# Substitutions in a nanobody modelled against a PilT domain protein

## The starting design

The starting design was a nanobody (VHH) that sat on a mostly helical surface of a PilT domain protein from Bacillota. All structures and binding effects described here were computed, and none was measured experimentally.

Target sequence: MKILIDTNIILDVLLNRRPFVEKSARLFELAEKEKLEAFITSNSVTDIVYILRKAYRMEEIRNYLLIMFGFIKILNVAANDVVSALKMDVKDFEDAIIMQCAKQNGMDIIVSRNKKDFAGSPVKCLTVDEWYNEYCSNY

Starting nanobody sequence: QVQLVESGGGLVQAGDSLRLSCAASGRTDSIIWMGWFRQAPGKERERVASISGSGLHTDYADSVKGRFTISRDNAKRTLYLQMNTLKPEDTAVYYCAAFVLSGWRYWGQGTQVTVSS

Predicted structure:
């Protein structure tokens, strides 16, 4: 199963954001154990670093992200993905990029903390809670 | 991969102070947060305090705010909990824990704190 995750899933783990962190950390655990394939878009990494600088020194950010990228894969955002996302009727441009990349790379689902942001997505979107309840009871 | 050993528990009177220590060893570079949890008899384990790897961010349970202080010494790989103005309701087994990318995976064996009235 190939899962594309949004920025908040990663931030919830790295910033220990309750109550969300526990289910998001379970996703990371399953990715590390190779029970699923977890992905983010490359533009998401820039956003993550920007936010994490408020909480961590850059040395820590490098360490945590390099460990994380041992089991979370990064998808390229190509020029055509940007143009295609700009043509979508989606309020949040970053979410349009995620939807476009999920389609182009054959993702099975998108997992987000708030699936309202992914209305009309060509790839099924689940909240973290919905993903957890549907897929984690059997692990 | 990570081992945690608590020390410093004991029997004290209400109003006293106590300092808990936790020594961390092994793959400590993977630790994102450390924390103290406690479990009183017949109750669920609860978070007391947590601290980020840098020490810049701390979080406390409401019941201990202003009385307890979490700190760490990264050179010694040691986590501390300074507990001031202790109350009988603080009586519990206190656990040191380490948070990695897969969650709170590493736990110490616990140290007993008993506060008599």

Residues were numbered sequentially along each chain, without an antibody numbering scheme. In CDR3, binder L101 lay in a hydrophobic patch formed by target L14, F28, I67, M68 and F71. Binder F99 rested on target V13 and V21, and binder S102 on target E29. In CDR1, binder W33 lay against target L15 and N16 and hydrogen-bonded to target Y56, while binder I32 met target Y64 and the backbone of binder D29 bonded to target N63.

CDR2 made hydrogen bonds from the backbone of binder S54 to target E60 and from binder H57 to the backbone of target A55. Binder D59 formed a salt bridge with target R18, which also lay against the like-charged R47 of the binder framework.

Each candidate was made from, and compared with, the best design so far, called the reference. The starting design was the first reference.

## Candidate 1: R105K

Binder R105 in CDR3, which had no stable contact with the target, was replaced by lysine. Predicted affinity was essentially unchanged, and the substitution was not kept. The lysine preserved the positive charge and likewise found no steady partner. Elsewhere, binder I32 reached target L14, and the hydrogen bond to the backbone of target A55 passed from binder H57 to binder S54.

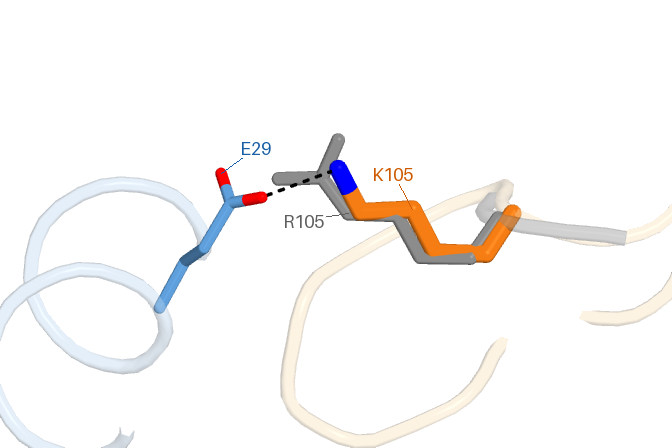
Binder R105K, with the old side chain in gray, the new one in orange and target E29 in blue. Throughout, dashed lines are the polar contacts of just the one model drawn; the text counts only contacts that most of the models share.

## Candidate 2: G53L

Leucine replaced binder G53, a CDR2 residue in faint contact with target E60 and Y64. Predicted affinity fell, so the reference stood. The candidate could not be placed reliably on the target, leaving no contacts to explain the loss. A purely nonpolar side chain may have been a poor neighbor for the target's carboxylate and hydroxyl groups.

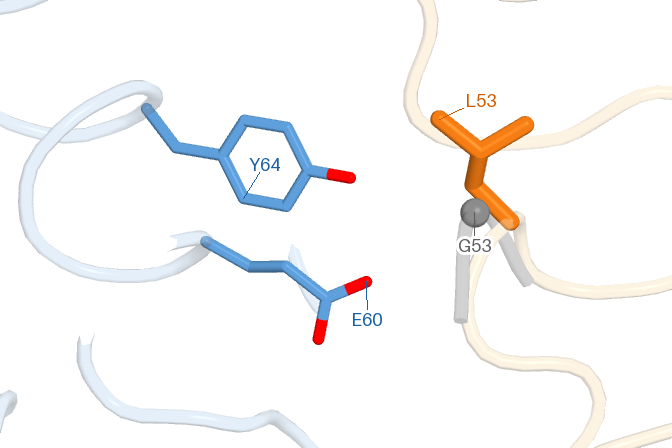
Binder G53L with target E60 and Y64.

## Candidate 3: I32M/G103W

Binder I32, which rested on target Y64, became methionine, and binder G103 in CDR3, which grazed target A25, became tryptophan. The pair was expected to reduce affinity sharply and was discarded. No dependable binding geometry emerged. An indole ring may have been hard to fit so near the target helix, but the effects of the two substitutions could not be separated.

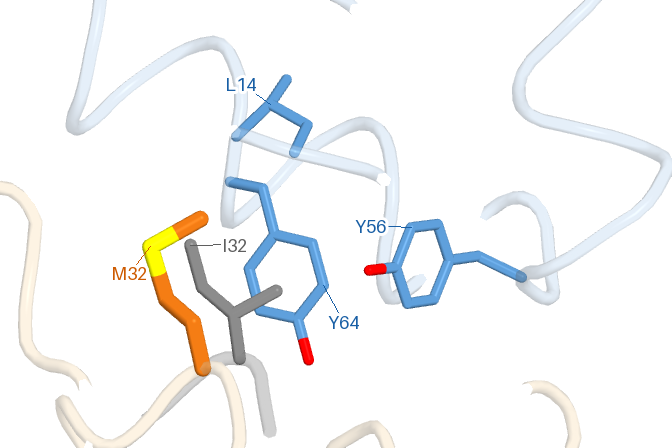
Binder I32M with target L14, Y56 and Y64.

## Candidate 4: I32L

Binder I32, the CDR1 neighbor of target Y64, was changed to its isomer leucine. Predicted affinity held steady, and isoleucine was retained. Binder L32 touched target L14 as well as Y64, while binder H57 lost its bond to the backbone of target A55. This hydrophobic site appeared to accept either branching pattern.

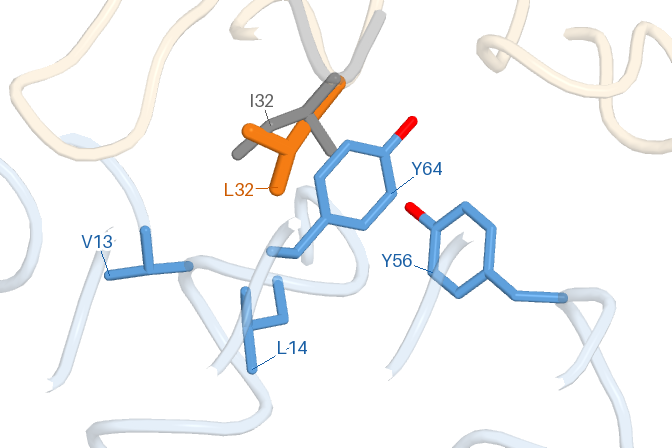
Binder I32L with target V13, L14, Y56 and Y64.

## Candidate 5: D59N/G103L

Asparagine replaced binder D59, the salt-bridge partner of target R18, and leucine replaced binder G103 beside target A25. Predicted affinity fell steeply, and neither change was carried forward. The modelled complex was too uncertain for contacts to be assigned. Loss of the charge pair and crowding at the helix were both plausible causes.

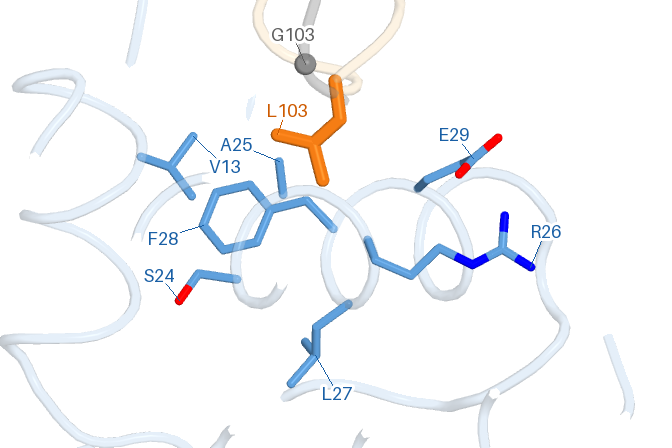
Binder G103L, laid onto the earlier design's pose, with target V13 and S24 through E29.

## Candidate 6: G103Y

Binder G103, in marginal contact with target A25, was changed alone to tyrosine. This was expected to hurt binding, and glycine stayed. Although the candidate had no reliable placement, it showed that replacing this glycine was enough to lower predicted affinity. The position probably lacked room for the ring or needed a backbone shape that glycine adopts more easily.

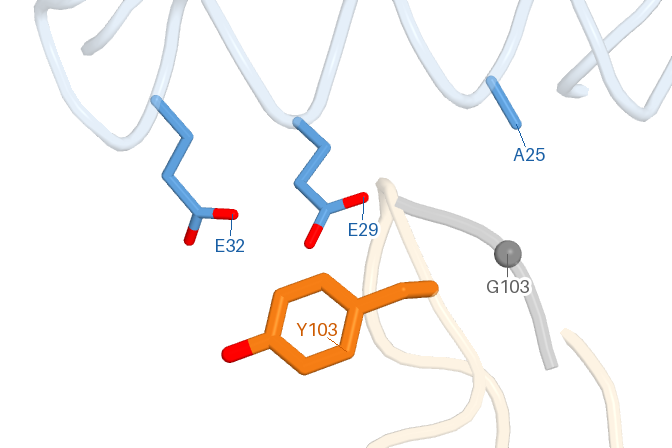
Binder G103Y with target A25, E29 and E32.

## Candidate 7: I32L/R105K

Two conservative substitutions were combined, at binder I32, which lay on target Y64, and binder R105, which had no steady partner. As with each alone, little effect on affinity was predicted, and the reference remained. Binder L32 again met target L14 and Y64, and binder K105 just reached target E32. Binder W33 lost its packing against target L15, and binder H57 its bond to target A55, so small gains and losses may have cancelled.

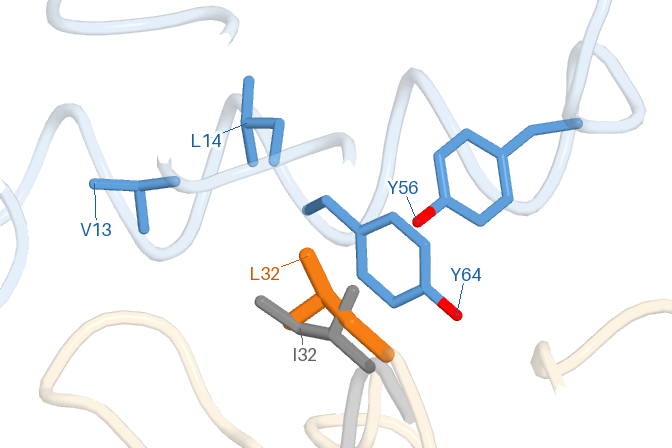
Binder I32L with target V13, L14, Y56 and Y64.

## Candidate 8: W33M/G103M

Methionine was placed at binder W33, which contacted target L15, N16 and Y56, and at binder G103, which skimmed target A25. A large fall in predicted affinity followed, and the pair was dropped. No trustworthy structure was obtained. Methionine has neither the broad face nor the hydrogen-bond donor of tryptophan, which may have added to the cost of losing glycine, although W33M was never examined alone.

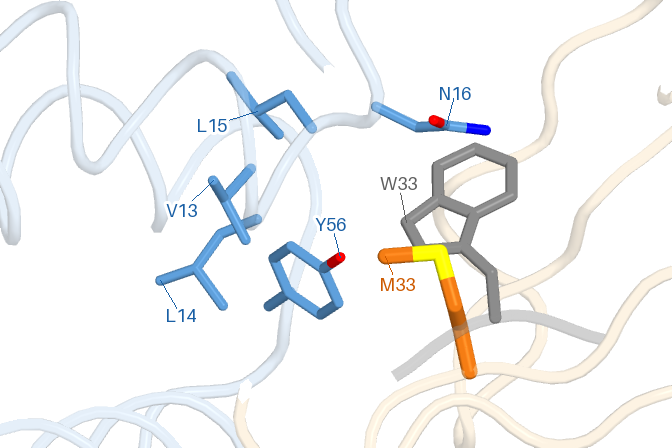
Binder W33M with target V13, L14, L15, N16 and Y56.

## Candidate 9: D59E

Binder D59, paired with target R18, was lengthened to glutamate. The change was expected neither to help nor to hurt, and aspartate was kept. Binder E59 only brushed target N16 and R18. The exact salt-bridge geometry thus seemed dispensable, perhaps because a nearby negative charge still eased the repulsion between target R18 and binder R47.

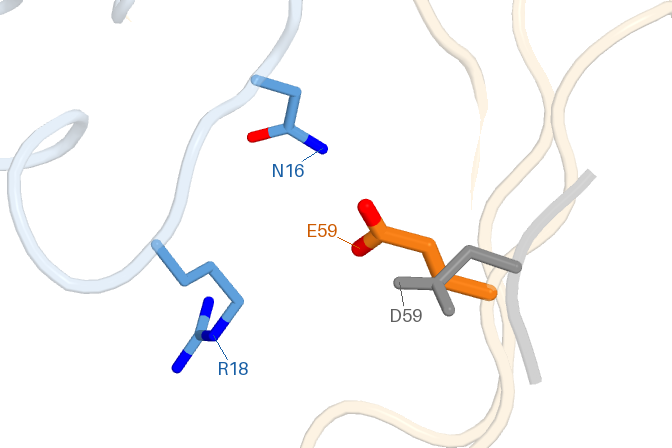
Binder D59E with target N16 and R18.

## Candidate 10: I31L/S54R

Binder I31, lightly touching target Y64, became leucine, and binder S54, whose backbone bonded to target E60, became arginine. Together they lowered predicted affinity and were not adopted. The binding geometry was uncertain, so the cause remained open. Arginine could in principle pair with target E60, but its bulk and its proximity to target R57 may have counted against it.

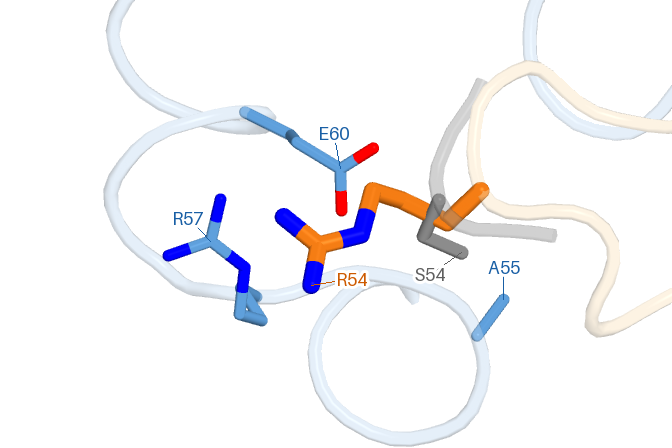
Binder S54R with target A55, R57 and E60.

## Candidate 11: S50Y

Tyrosine replaced binder S50, a CDR2 residue at the edge of contact with target N16. The substitution was expected to reduce affinity, and serine remained. The complex could not be modelled with confidence. One possibility was that the space beside this target loop was too small for an aromatic ring.

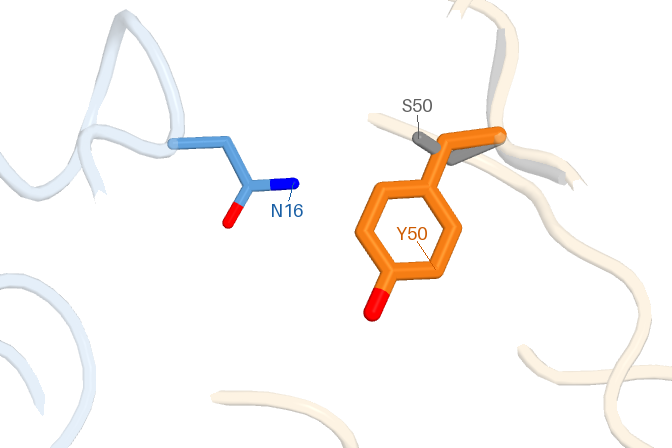
Binder S50Y with target N16.

## Candidate 12: G53Y/S102V

Binder G53, near target E60 and Y64, became tyrosine, while binder S102, resting on target E29, became valine. Predicted affinity stayed about level, and the reference was unchanged. Binder Y53 made only glancing contact with target Y64, whereas binder V102 lay against target F28, E29 and E32. The added packing may have offset a cost at position 53, or both changes may have been neutral. Either way, size alone did not exclude a residue from position 53.

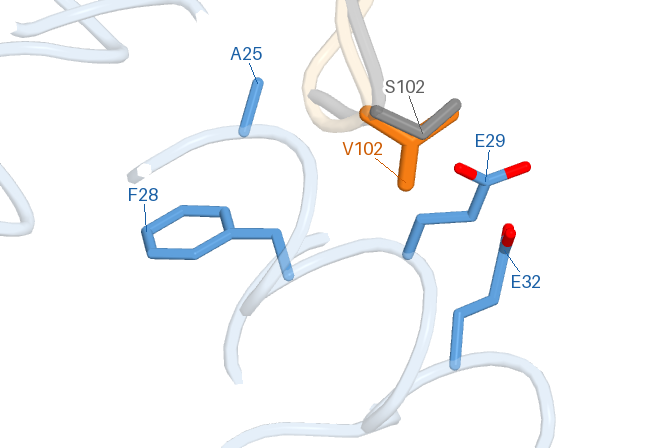
Binder S102V with target A25, F28, E29 and E32.

## Candidate 13: S52N

Binder S52 in CDR2, which scarcely reached target Y56, was changed to asparagine. Predicted affinity rose, and this candidate became the reference. Binder N52 lay against target Y56 and hydrogen-bonded to the backbone of target A55, a bond that binder H57 gave up. The longer amide side chain probably spanned a gap that serine could not, supplying both packing and a polar contact.

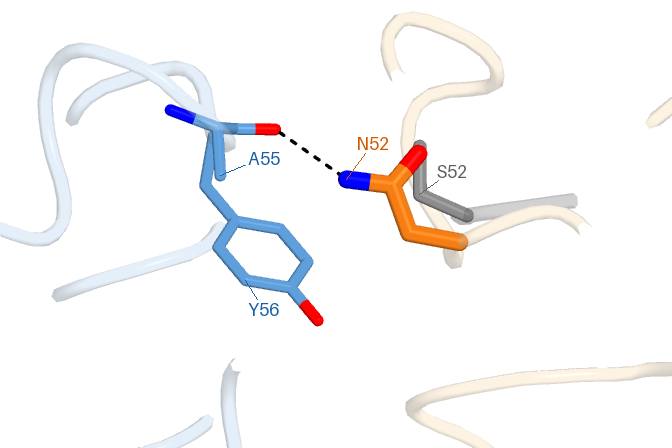
Binder S52N with target A55 and Y56.

## Candidate 14: G103S

With S52N in place, serine replaced binder G103, still in slight contact with target A25. The change was expected to hurt and was not retained. No reliable complex was available for inspection. Since even a small side chain was unfavorable, the position appeared to need glycine itself, for close approach to the helix or for its backbone freedom.

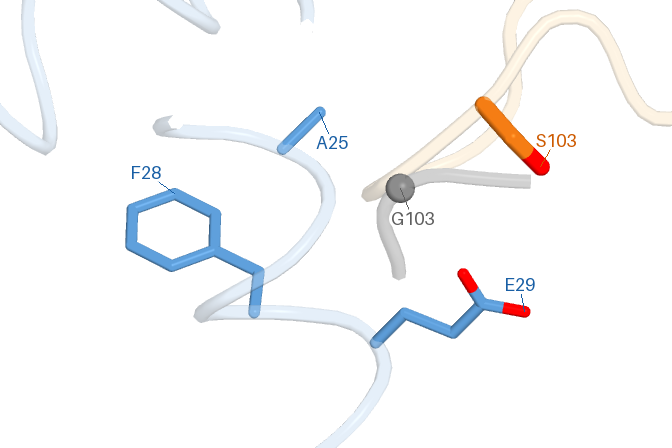
Binder G103S with target A25, F28 and E29.

## Candidate 15: F99L

Binder F99 in CDR3 was changed to leucine. Its ring had rested on target V13 and V21 in the starting design but had no persistent contact in the current reference. Predicted affinity rose markedly, making S52N/F99L the reference.

Binder L99 settled against target N16 and V21. Further along the loop, binder W104 gained a hydrogen bond to target N16, and binder R105 formed a salt bridge with target E29. The smaller aliphatic side chain probably let CDR3 seat more closely, spreading the benefit beyond the substituted position.

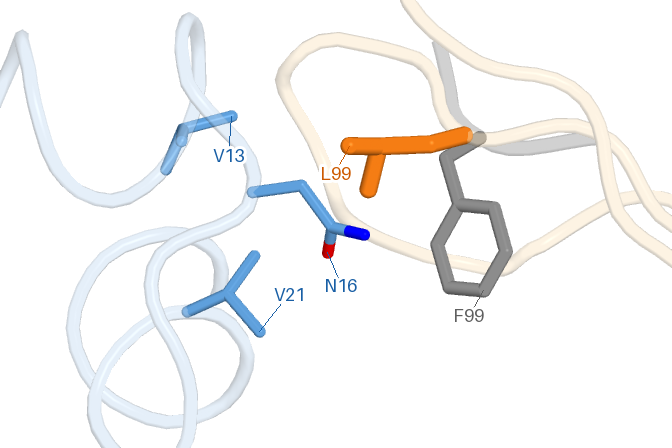
Binder F99L with target V13, N16 and V21.

## Candidate 16: G53S/H57L

Serine replaced binder G53, which lay loosely beside target Y56, E60 and Y64. Leucine replaced binder H57, which now rested on target A55 and bonded to the backbone of target K54. The pair was expected to enhance affinity, and both substitutions entered the reference.

Binder S53 hydrogen-bonded to target E60 and Y64, while binder L57 kept the packing on target A55 without the backbone bond. In addition, binder I32 reached target Y56, and binder L56 met target A55. A small hydroxyl side chain seemed well matched to its polar neighbors, but neither substitution was isolated, so the gain belonged to the pair.

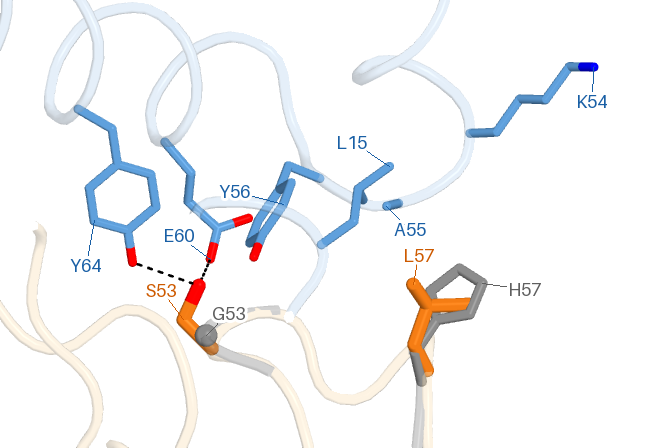
Binder G53S/H57L with target L15, K54, A55, Y56, E60 and Y64.

## Candidate 17: D59Y/R105Y

Tyrosines replaced binder D59 and R105, which formed salt bridges with target R18 and E29, respectively. Predicted affinity fell, and the charged residues were kept. Binder Y59 had no lasting contact, and binder Y105 only grazed target E29. The neutral rings apparently offered too little packing to make up for the lost charge pairs, although the share of each was unknown.

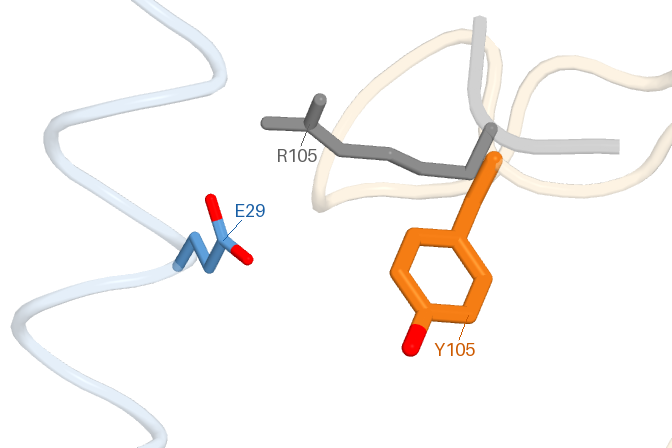
Binder R105Y with target E29.

## Candidate 18: I31V/S53Y

Binder I31, whose backbone bonded to target Y64, became valine, and binder S53, hydrogen-bonded to target E60 and Y64, became tyrosine. This combination was expected to reduce affinity and was set aside.

Binder V31 preserved the backbone bond, but binder Y53 lay against target E60 without the hydrogen bonds of serine. Binder N52 lost its packing on target Y56 and binder S54 its backbone bond to target E60, although binder S50 gained a bond to target N16. This pattern suggested that the tyrosine disturbed the CDR2 contacts, without excluding a contribution from I31V.

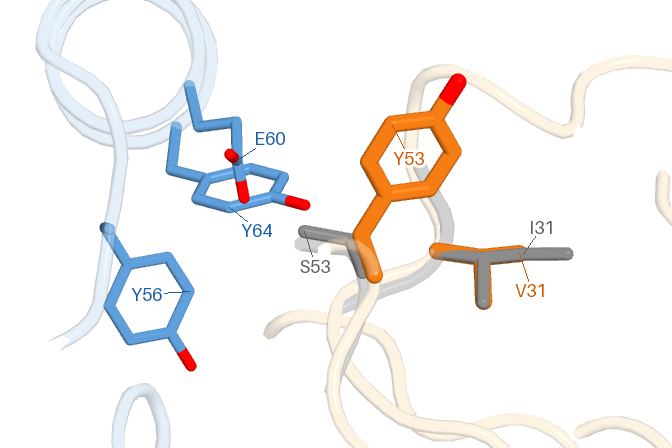
Binder I31V/S53Y with target Y56, E60 and Y64.

## The S52N/G53S/H57L/F99L design

Candidate 16 was the best design overall. Its predicted affinity was far above that of the starting design, and its interface was modelled with confidence.

Final nanobody sequence: QVQLVESGGGLVQAGDSLRLSCAASGRTDSIIWMGWFRQAPGKERERVASINSSGLLTDYADSVKGRFTISRDNAKRTLYLQMNTLKPEDTAVYYCAALVLSGWRYWGQGTQVTVSS

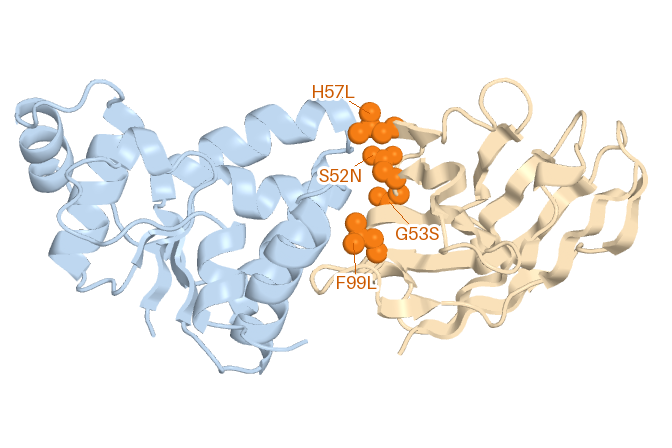
The whole final complex, with the target in pale blue, the binder in pale orange and the side chains that differ from the start as orange spheres.

## What the predictions favored

The predictions favored a hydrophobic center bordered by polar contacts. Binder L101 covered target I67, M68 and F71, and binder W33 combined packing on target L15 and N16 with hydrogen bonds to target Y56 and the backbone of target L14. Their importance was inferred mainly from contacts, since neither was changed alone. Binder position 32 accepted isoleucine or leucine. Leucine in place of phenylalanine at binder position 99 gave the largest predicted gain, accompanied by new contacts from binder W104 and R105.

In CDR2, the favored binder residues were asparagine at 52, facing target A55 and Y56, and serine at 53, facing target E60 and Y64, the latter together with leucine at 57. Complementary charges completed the interface: an acidic residue at binder position 59 near target R18, and binder R105 opposite target E29.

The clearest thing to avoid was a side chain at binder position 103, because every candidate lacking that glycine had lower predicted affinity. The predictions also disfavored the binder substitutions S50Y and G53L and the pairs I31L/S54R, I31V/S53Y and D59Y/R105Y. Overall, they favored modest side chains matched to nearby target groups, and no candidate that introduced an aromatic ring was expected to bind more tightly than its reference.